The target is arsenate reductase (glutaredoxin) from Gammaproteobacteria, possibly just one domain of it: MWTIYYNGDCSKSRAAREFLISNGIEFTTVNYLEGMLTADDIQALYTLIGGDLDAMVRTGEDEFKVIEGSWHSLSAPEKFIFIAENPRVLQRPIVSNGKKAVIARPTADLIAALID

The starting binder is a nanobody, numbered sequentially along its chain: QVQLVETGGGLVQTGGSLRLSCKASGRTSDIYIYGWFRQAPGKERDFVAKIIVVIGLATYADSVKGRFTISRDNASNMVYLLMNNLKPEDTAVYYCAALERFKVNAYRAEDYDYWGQGTQVTVSS

Predicted structure:
Amino acid sequence: MWTIYYNGDCSKSRAAREFLISNGIEFTTVNYLEGMLTADDIQALYTLIGGDLDAMVRTGEDEFKVIEGSWHSLSAPEKFIFIAENPRVLQRPIVSNGKKAVIARPTADLIAALID
Amino acid sequence: QVQLVETGGGLVQTGGSLRLSCKASGRTSDIYIYGWFRQAPGKERDFVAKIIVVIGLATYADSVKGRFTISRDNASNMVYLLMNNLKPEDTAVYYCAALERFKVNAYRAEDYDYWGQGTQVTVSS
Repeated sequence: MWTIYYNGDCSKSRAAREFLISNGIEFTTVNYLEGMLTADDIQALYTLIGGDLDAMVRTGEDEFKVIEGSWHSLSAPEKFIFIAENPRVLQRPIVSNGKKAVIARPTADLIAALID
Repeated sequence: QVQLVETGGGLVQTGGSLRLSCKASGRTSDIYIYGWFRQAPGKERDFVAKIIVVIGLATYADSVKGRFTISRDNASNMVYLLMNNLKPEDTAVYYCAALERFKVNAYRAEDYDYWGQGTQVTVSS
């Protein structure tokens, strides 16, 4: 089952959604700013992306800037909790086919890697 | 459950200093943020300071920055608010608060899970 982790105010999120539609892919939308993802959900995305937690954060967000000097001293579980509890810091869009996921930045064309 | 008990309030003259203490007991291992709030008569509880336990980072309201210091002693589960250069505007009931979530933008009273009963601070002219 395909899933897009989506923020409608983000042009890259809209482009990723249009990519899925234009390729005839059936998908579920997660509006992650409206419903809290859990730390376990963040860990699952981390695994699907291939284990690059630094790529999963938006360092320009005010919430990240609060802890940026301490980011590398946090354990991976603490980082998952931080992202879950401060969801604006989550890099978007994320597209998953259920086996793998990609961060569709800088372009939605990266989603093609998930197509068999 | 977490219980918070504030002590150290009292009457002090303008320019004076006071140190508030907050004893945290119960399931304190679940707490990510401790905060201090204050409430003047007829006003809402306003943010004063918070400390993020896991990294020891302190944040302050602009009105107290440079005058107040929040700190925490891990061994005793004590949270402190050192208040220097006190002004009549600082007169309020001061509350200790605790939050079980790692929410770093926790500046509103409604963000916090547990509260003490408060301690009165009165700054005379």

Structures and binding effects here all come from computation, not experiment.

The nanobody sits against a largely helical patch of the target. Its CDR1 rests Tyr32 on the target's Ile81, while CDR2 lays Val54 on Leu74, Ile55 on Ile67 and Ser70, and Leu57 on Val66. From CDR3, Arg101 meets Glu85, Phe102 and Val104 flank the target's Phe82, and Asn105 hydrogen-bonds to Glu63. Each mutant is compared with its parent, the best design so far.

With the binder's Tyr32 lying against the target's Ile81, would Y32I help or hurt the interaction?

It is predicted to hurt badly, and the mutant finds no reliable placement. Isoleucine is hydrophobic too, but probably cannot replace the reach and broad face of the ring.

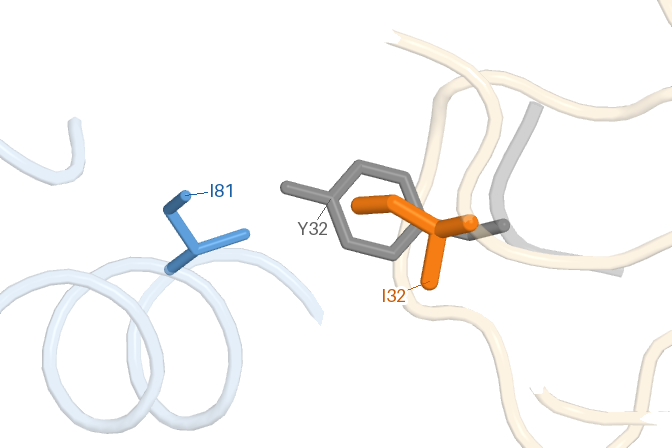
Y32I beside the target's Ile81, with the old side chain gray, the new one orange and target residues blue. Here and below, any dashes link polar atoms that lie close in one sampled model; the discussion ignores those that don't recur across predictions.

The binder's Phe102 nestles among the target's Leu74, Ile81, Phe82 and Glu85, and its backbone hydrogen-bonds to Asn86. Does F102Y make a stronger binder, a weaker one, or no change?

A much weaker one, by prediction, with no dependable binding mode. Tyrosine adds only a hydroxyl, which suggests that this mostly greasy site lacks the room or a polar partner for it.

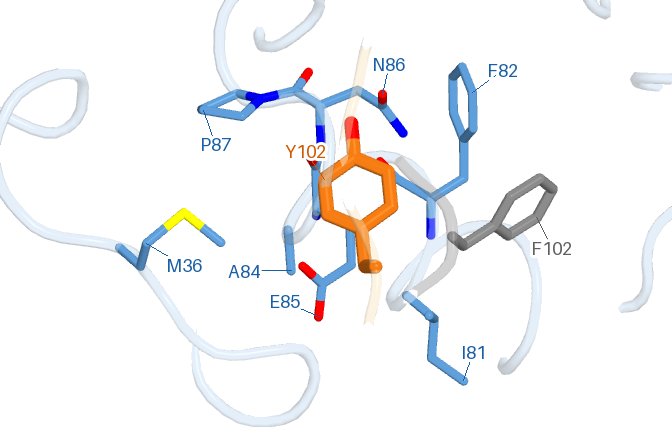
F102Y laid onto the parent's pose, near target residues including Met36, Ile81, Phe82, Glu85 and Asn86.

In CDR2, Ile52 only grazes the target's Val66 and Ile67. Does I52F retain, exceed or fall short of the parent's binding?

It is expected to retain it. The ring settles on Val66, and the binder's Val104 gains side contact with the target's Asn86, but the added packing brings no clear advantage. The parent keeps Ile52.

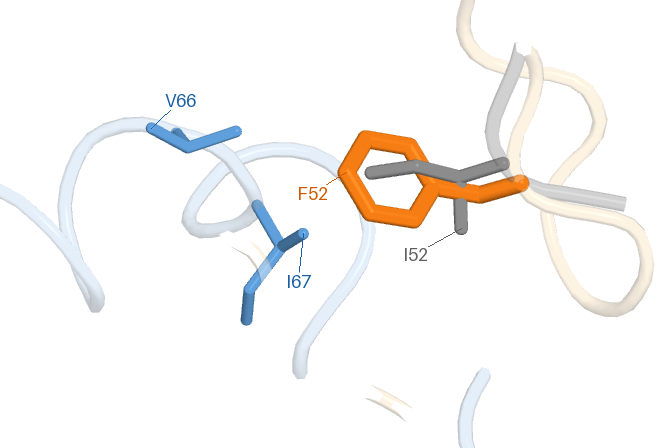
I52F with the target's Val66 and Ile67.

Can I52P, at that same light contact with Val66 and Ile67, be regarded as beneficial?

No, it is predicted to be very detrimental, leaving the docking uncertain. Since phenylalanine is tolerated, the likely trouble is proline's constrained backbone and missing amide hydrogen, which could distort CDR2.

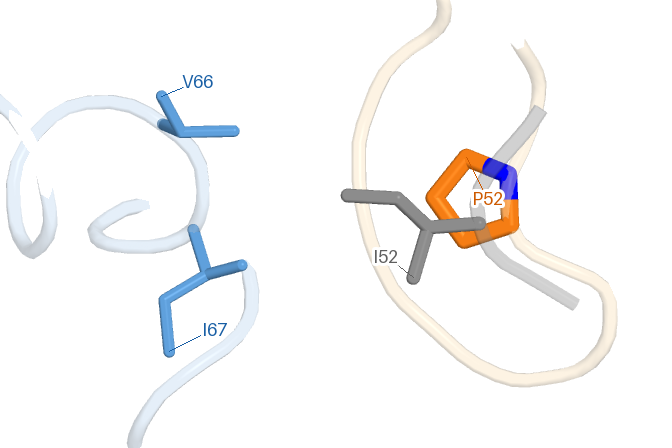
I52P with the target's Val66 and Ile67.

The binder's Val54 rests on the target's Leu74, Ala58 has no lasting contact, and Lys103 brushes Glu85 and Asn86. Would V54L, A58T and K103R together help or hurt?

They help in the model, and all three pass into the new parent. Leu54 now lies against Glu78, Thr58 still makes no lasting contact, and Arg103 brushes the same pair as lysine did. Leucine's longer reach may matter, but no single mutation can be credited.

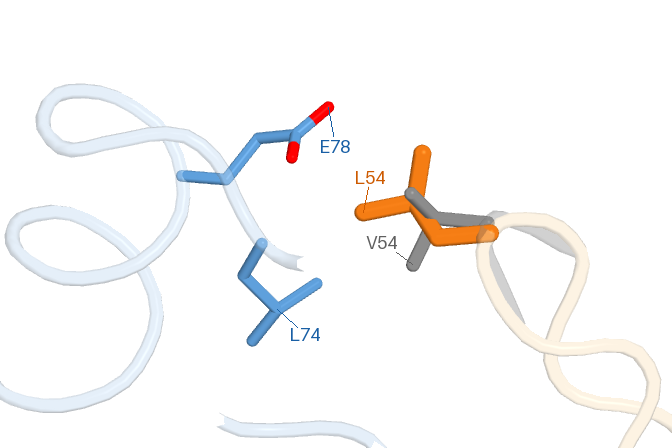
V54L with the target's Leu74 and Glu78.

The parent's Arg101 lies along the target's Glu85 and forms a salt bridge with it. Where does R101N belong: stronger binder, weaker binder or no change?

It is a far weaker binder in the prediction, with no settled position on the target. Short, neutral asparagine cannot form the salt bridge and probably loses the packing too.

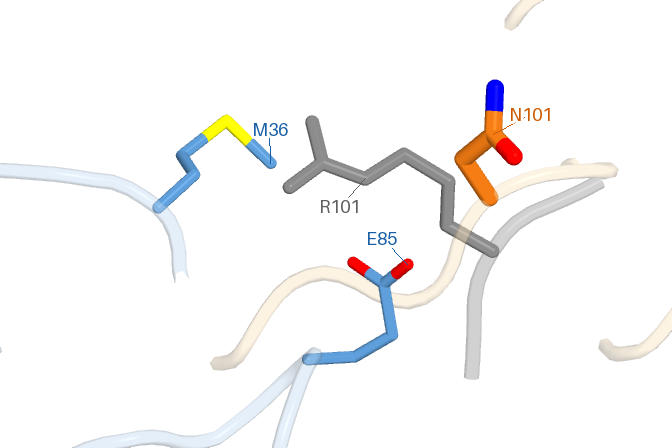
R101N laid onto the parent's pose, with the target's Met36 and Glu85.

The binder's Leu54 contacts Glu78, Arg101 pairs with Glu85, and Phe102 fills the site beside Ile81 and Phe82. Does a mutant combining L54R, R101M and F102Y retain, exceed or fall short of the parent's binding?

It is computed to fall far short, and no convincing complex emerges. F102Y was damaging alone, and methionine gives up the charge at 101, so either might suffice. The effect of L54R cannot be separated out.

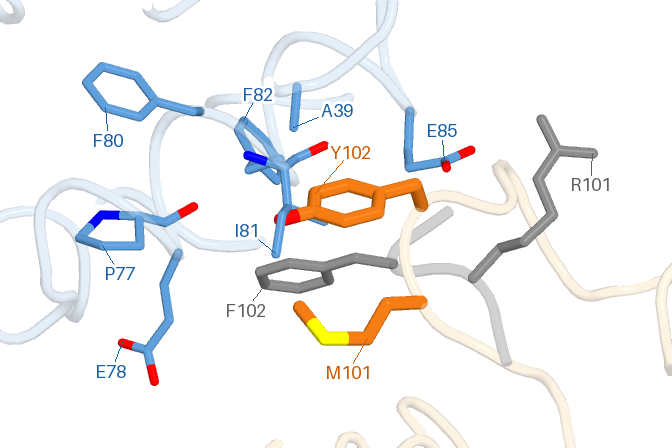
F102Y and R101M laid onto the parent's pose, near target residues including Glu78, Ile81, Phe82 and Glu85.

Leu57 of CDR2 sits against the target's Val66. Can L57V be considered beneficial for engaging the target?

Yes, it is predicted to be beneficial, and this mutant becomes the parent. Val57 only skims Val66 and Ser70, so the contacts do not explain the gain. A smaller, β-branched residue may simply suit the loop.

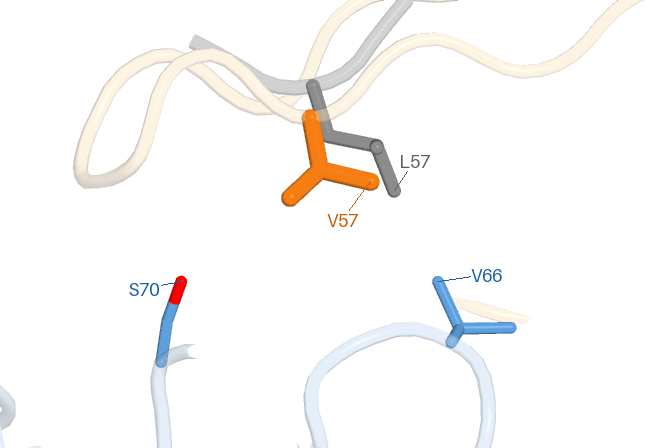
L57V with the target's Val66 and Ser70.

The binder's Lys50 has no consistent contact with the target. Would K50W help or hurt?

It is expected to hurt severely, as the mutant cannot be placed with confidence. There is no lost contact to blame, though the bulky ring might crowd the neighboring binding loops.

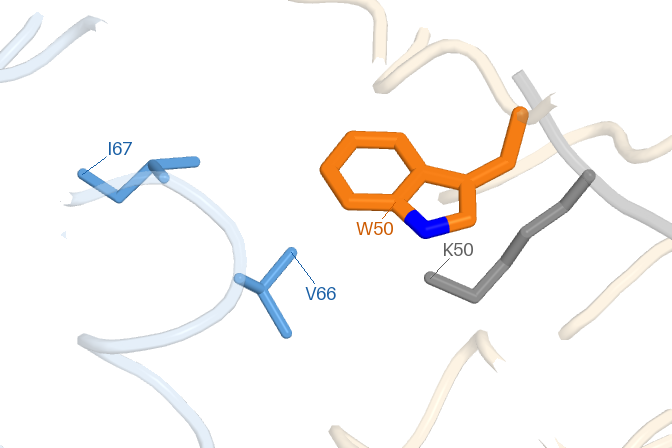
K50W with the target's Val66 and Ile67.

The binder's Val104 tucks against the target's Glu63, Val66 and Phe82, with a backbone hydrogen bond to Asn86. Is V104N a stronger binder, a weaker one, or unchanged?

Much weaker, according to the model, which yields no trustworthy arrangement. Asparagine is similar in size, but burying its polar amide against Val66 and Phe82 is probably costly.

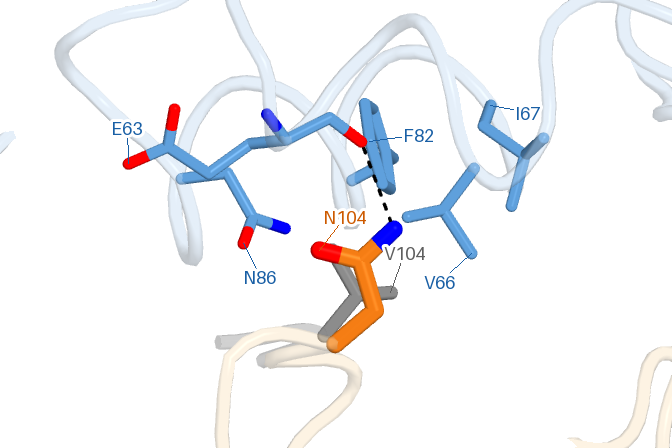
V104N among the target's Glu63, Val66, Ile67, Phe82 and Asn86.

In CDR3, Arg103 lightly touches the target's Glu85 and Asn86, Val104 sits by Glu63, Val66 and Phe82, and Tyr107 has no steady partner. Do R103L, V104L and Y107R together retain, exceed or fall short of the parent's binding?

They fall well short in the prediction, with no reliable docking. Leucine may be too large at 104, or the charge changes at 103 and 107 may be responsible. This mutant cannot distinguish those explanations.

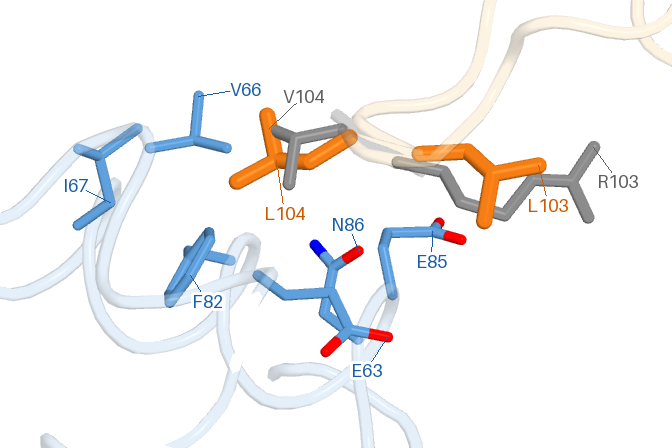
V104L and R103L near the target's Glu63, Val66, Ile67, Phe82, Glu85 and Asn86.

The binder's Asn105, hydrogen-bonded to the target's Glu63 at the start, only brushes Glu63 and Asn86 in this parent. Can N105L be regarded as beneficial?

Yes, predicted binding improves, and Leu105 joins the parent. It lies against Asp62 and Glu63, while the binder's Phe102 firms up its contact with Glu85. Acidic side chains have nonpolar stems, and covering them plausibly gains more than a loose polar contact.

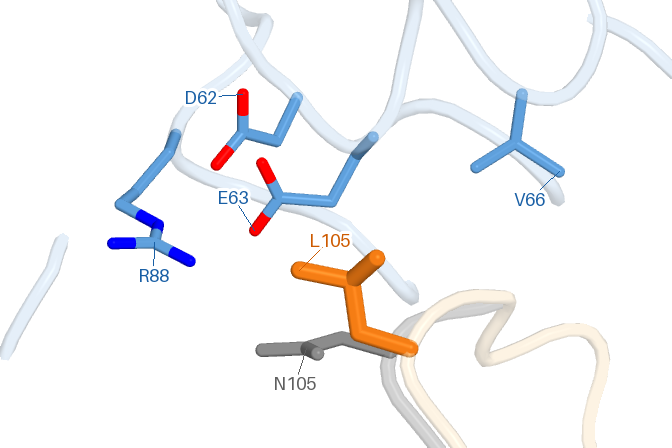
N105L with the target's Asp62, Glu63, Val66 and Arg88.

Ile31 of CDR1 makes no sustained contact with the target. Would I31V help or hurt?

Neither, really, as modelled. Valine also stays clear of the target, so trimming one carbon probably goes unnoticed at the interface. Ile31 stays.

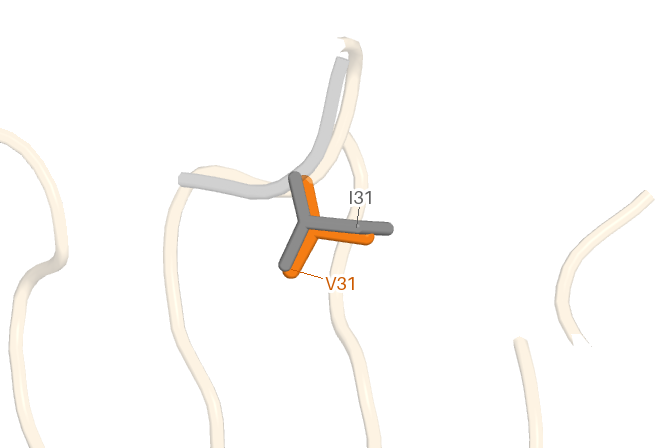
I31V, with no target residue close enough to be drawn.

The parent's Arg103 now leans on the target's Glu85. Should R103N count as a stronger binder, a weaker one, or no change?

A weaker one, the computation suggests. Asn103 makes only glancing contact with Glu85 and Asn86. A long, positive side chain seems better suited to this acidic neighbor, so arginine stays.

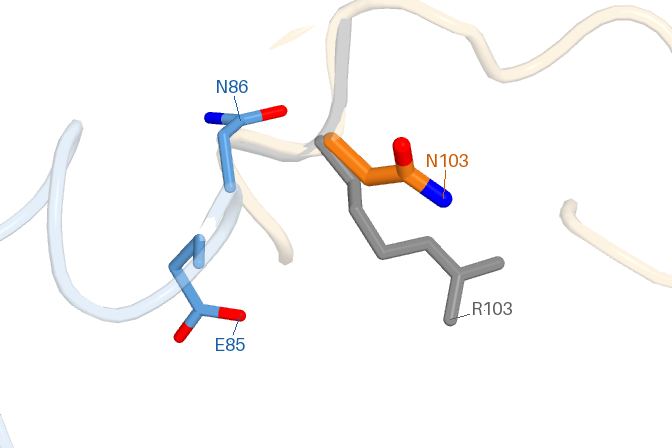
R103N with the target's Glu85 and Asn86.

The binder's Tyr107 just grazes the target's Val66 in this parent. Does Y107F retain, exceed or fall short of its binding?

It is predicted to retain it. Phe107 has no steady contact, and the binder's Leu105 loses touch with Asp62, with little overall effect. The hydroxyl appears dispensable, but the parent is kept.

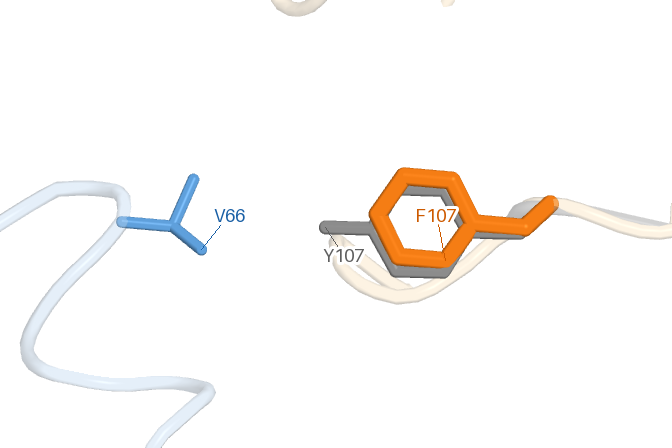
Y107F with the target's Val66.

The best design overall carries V54L, A58T, K103R, L57V and N105L. It has a confidently modelled interface and is predicted to bind far better than the start.

Its sequence is: QVQLVETGGGLVQTGGSLRLSCKASGRTSDIYIYGWFRQAPGKERDFVAKIIVLIGVTTYADSVKGRFTISRDNASNMVYLLMNNLKPEDTAVYYCAALERFRVLAYRAEDYDYWGQGTQVTVSS

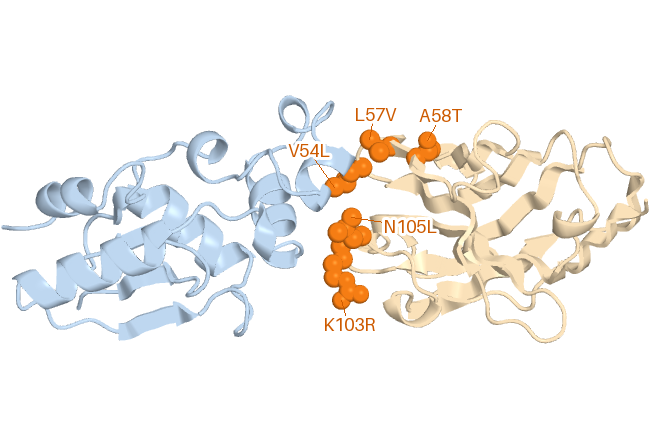
The final complex, with the target pale blue, the binder pale orange and side chains that differ from the start as orange spheres.

The predictions favor a binder that fits this target's hydrophobic patch closely and meets its acidic rim with long side chains. At the center, they favor Phe102 against Leu74, Ile81, Phe82 and Glu85, and small, nonpolar Val104 against Glu63, Val66 and Phe82, both with backbone hydrogen bonds to Asn86. The target's Ile81 suits the aromatic Tyr32. Its Glu85 suits positive charge, with Arg101 forming the salt bridge and Arg103 lying alongside.

Around that center, the favored design uses aliphatic side chains: Leu105 on Asp62 and Glu63, a compact Val57 on Val66, and Leu54 on Glu78, although Leu54 is never tested alone. Ile55 covers Ile67, Ser70 and Leu74 but is never varied. Conservative changes at binder positions 31 and 107, or phenylalanine at 52, make little predicted difference.

The predictions argue against a hydroxyl on the ring at 102, a polar amide at 104, and short, neutral asparagine at 101 or 103. They also disfavor isoleucine at 32, proline at 52 and tryptophan at 50, the last two showing that a position with little target contact is not always free to change.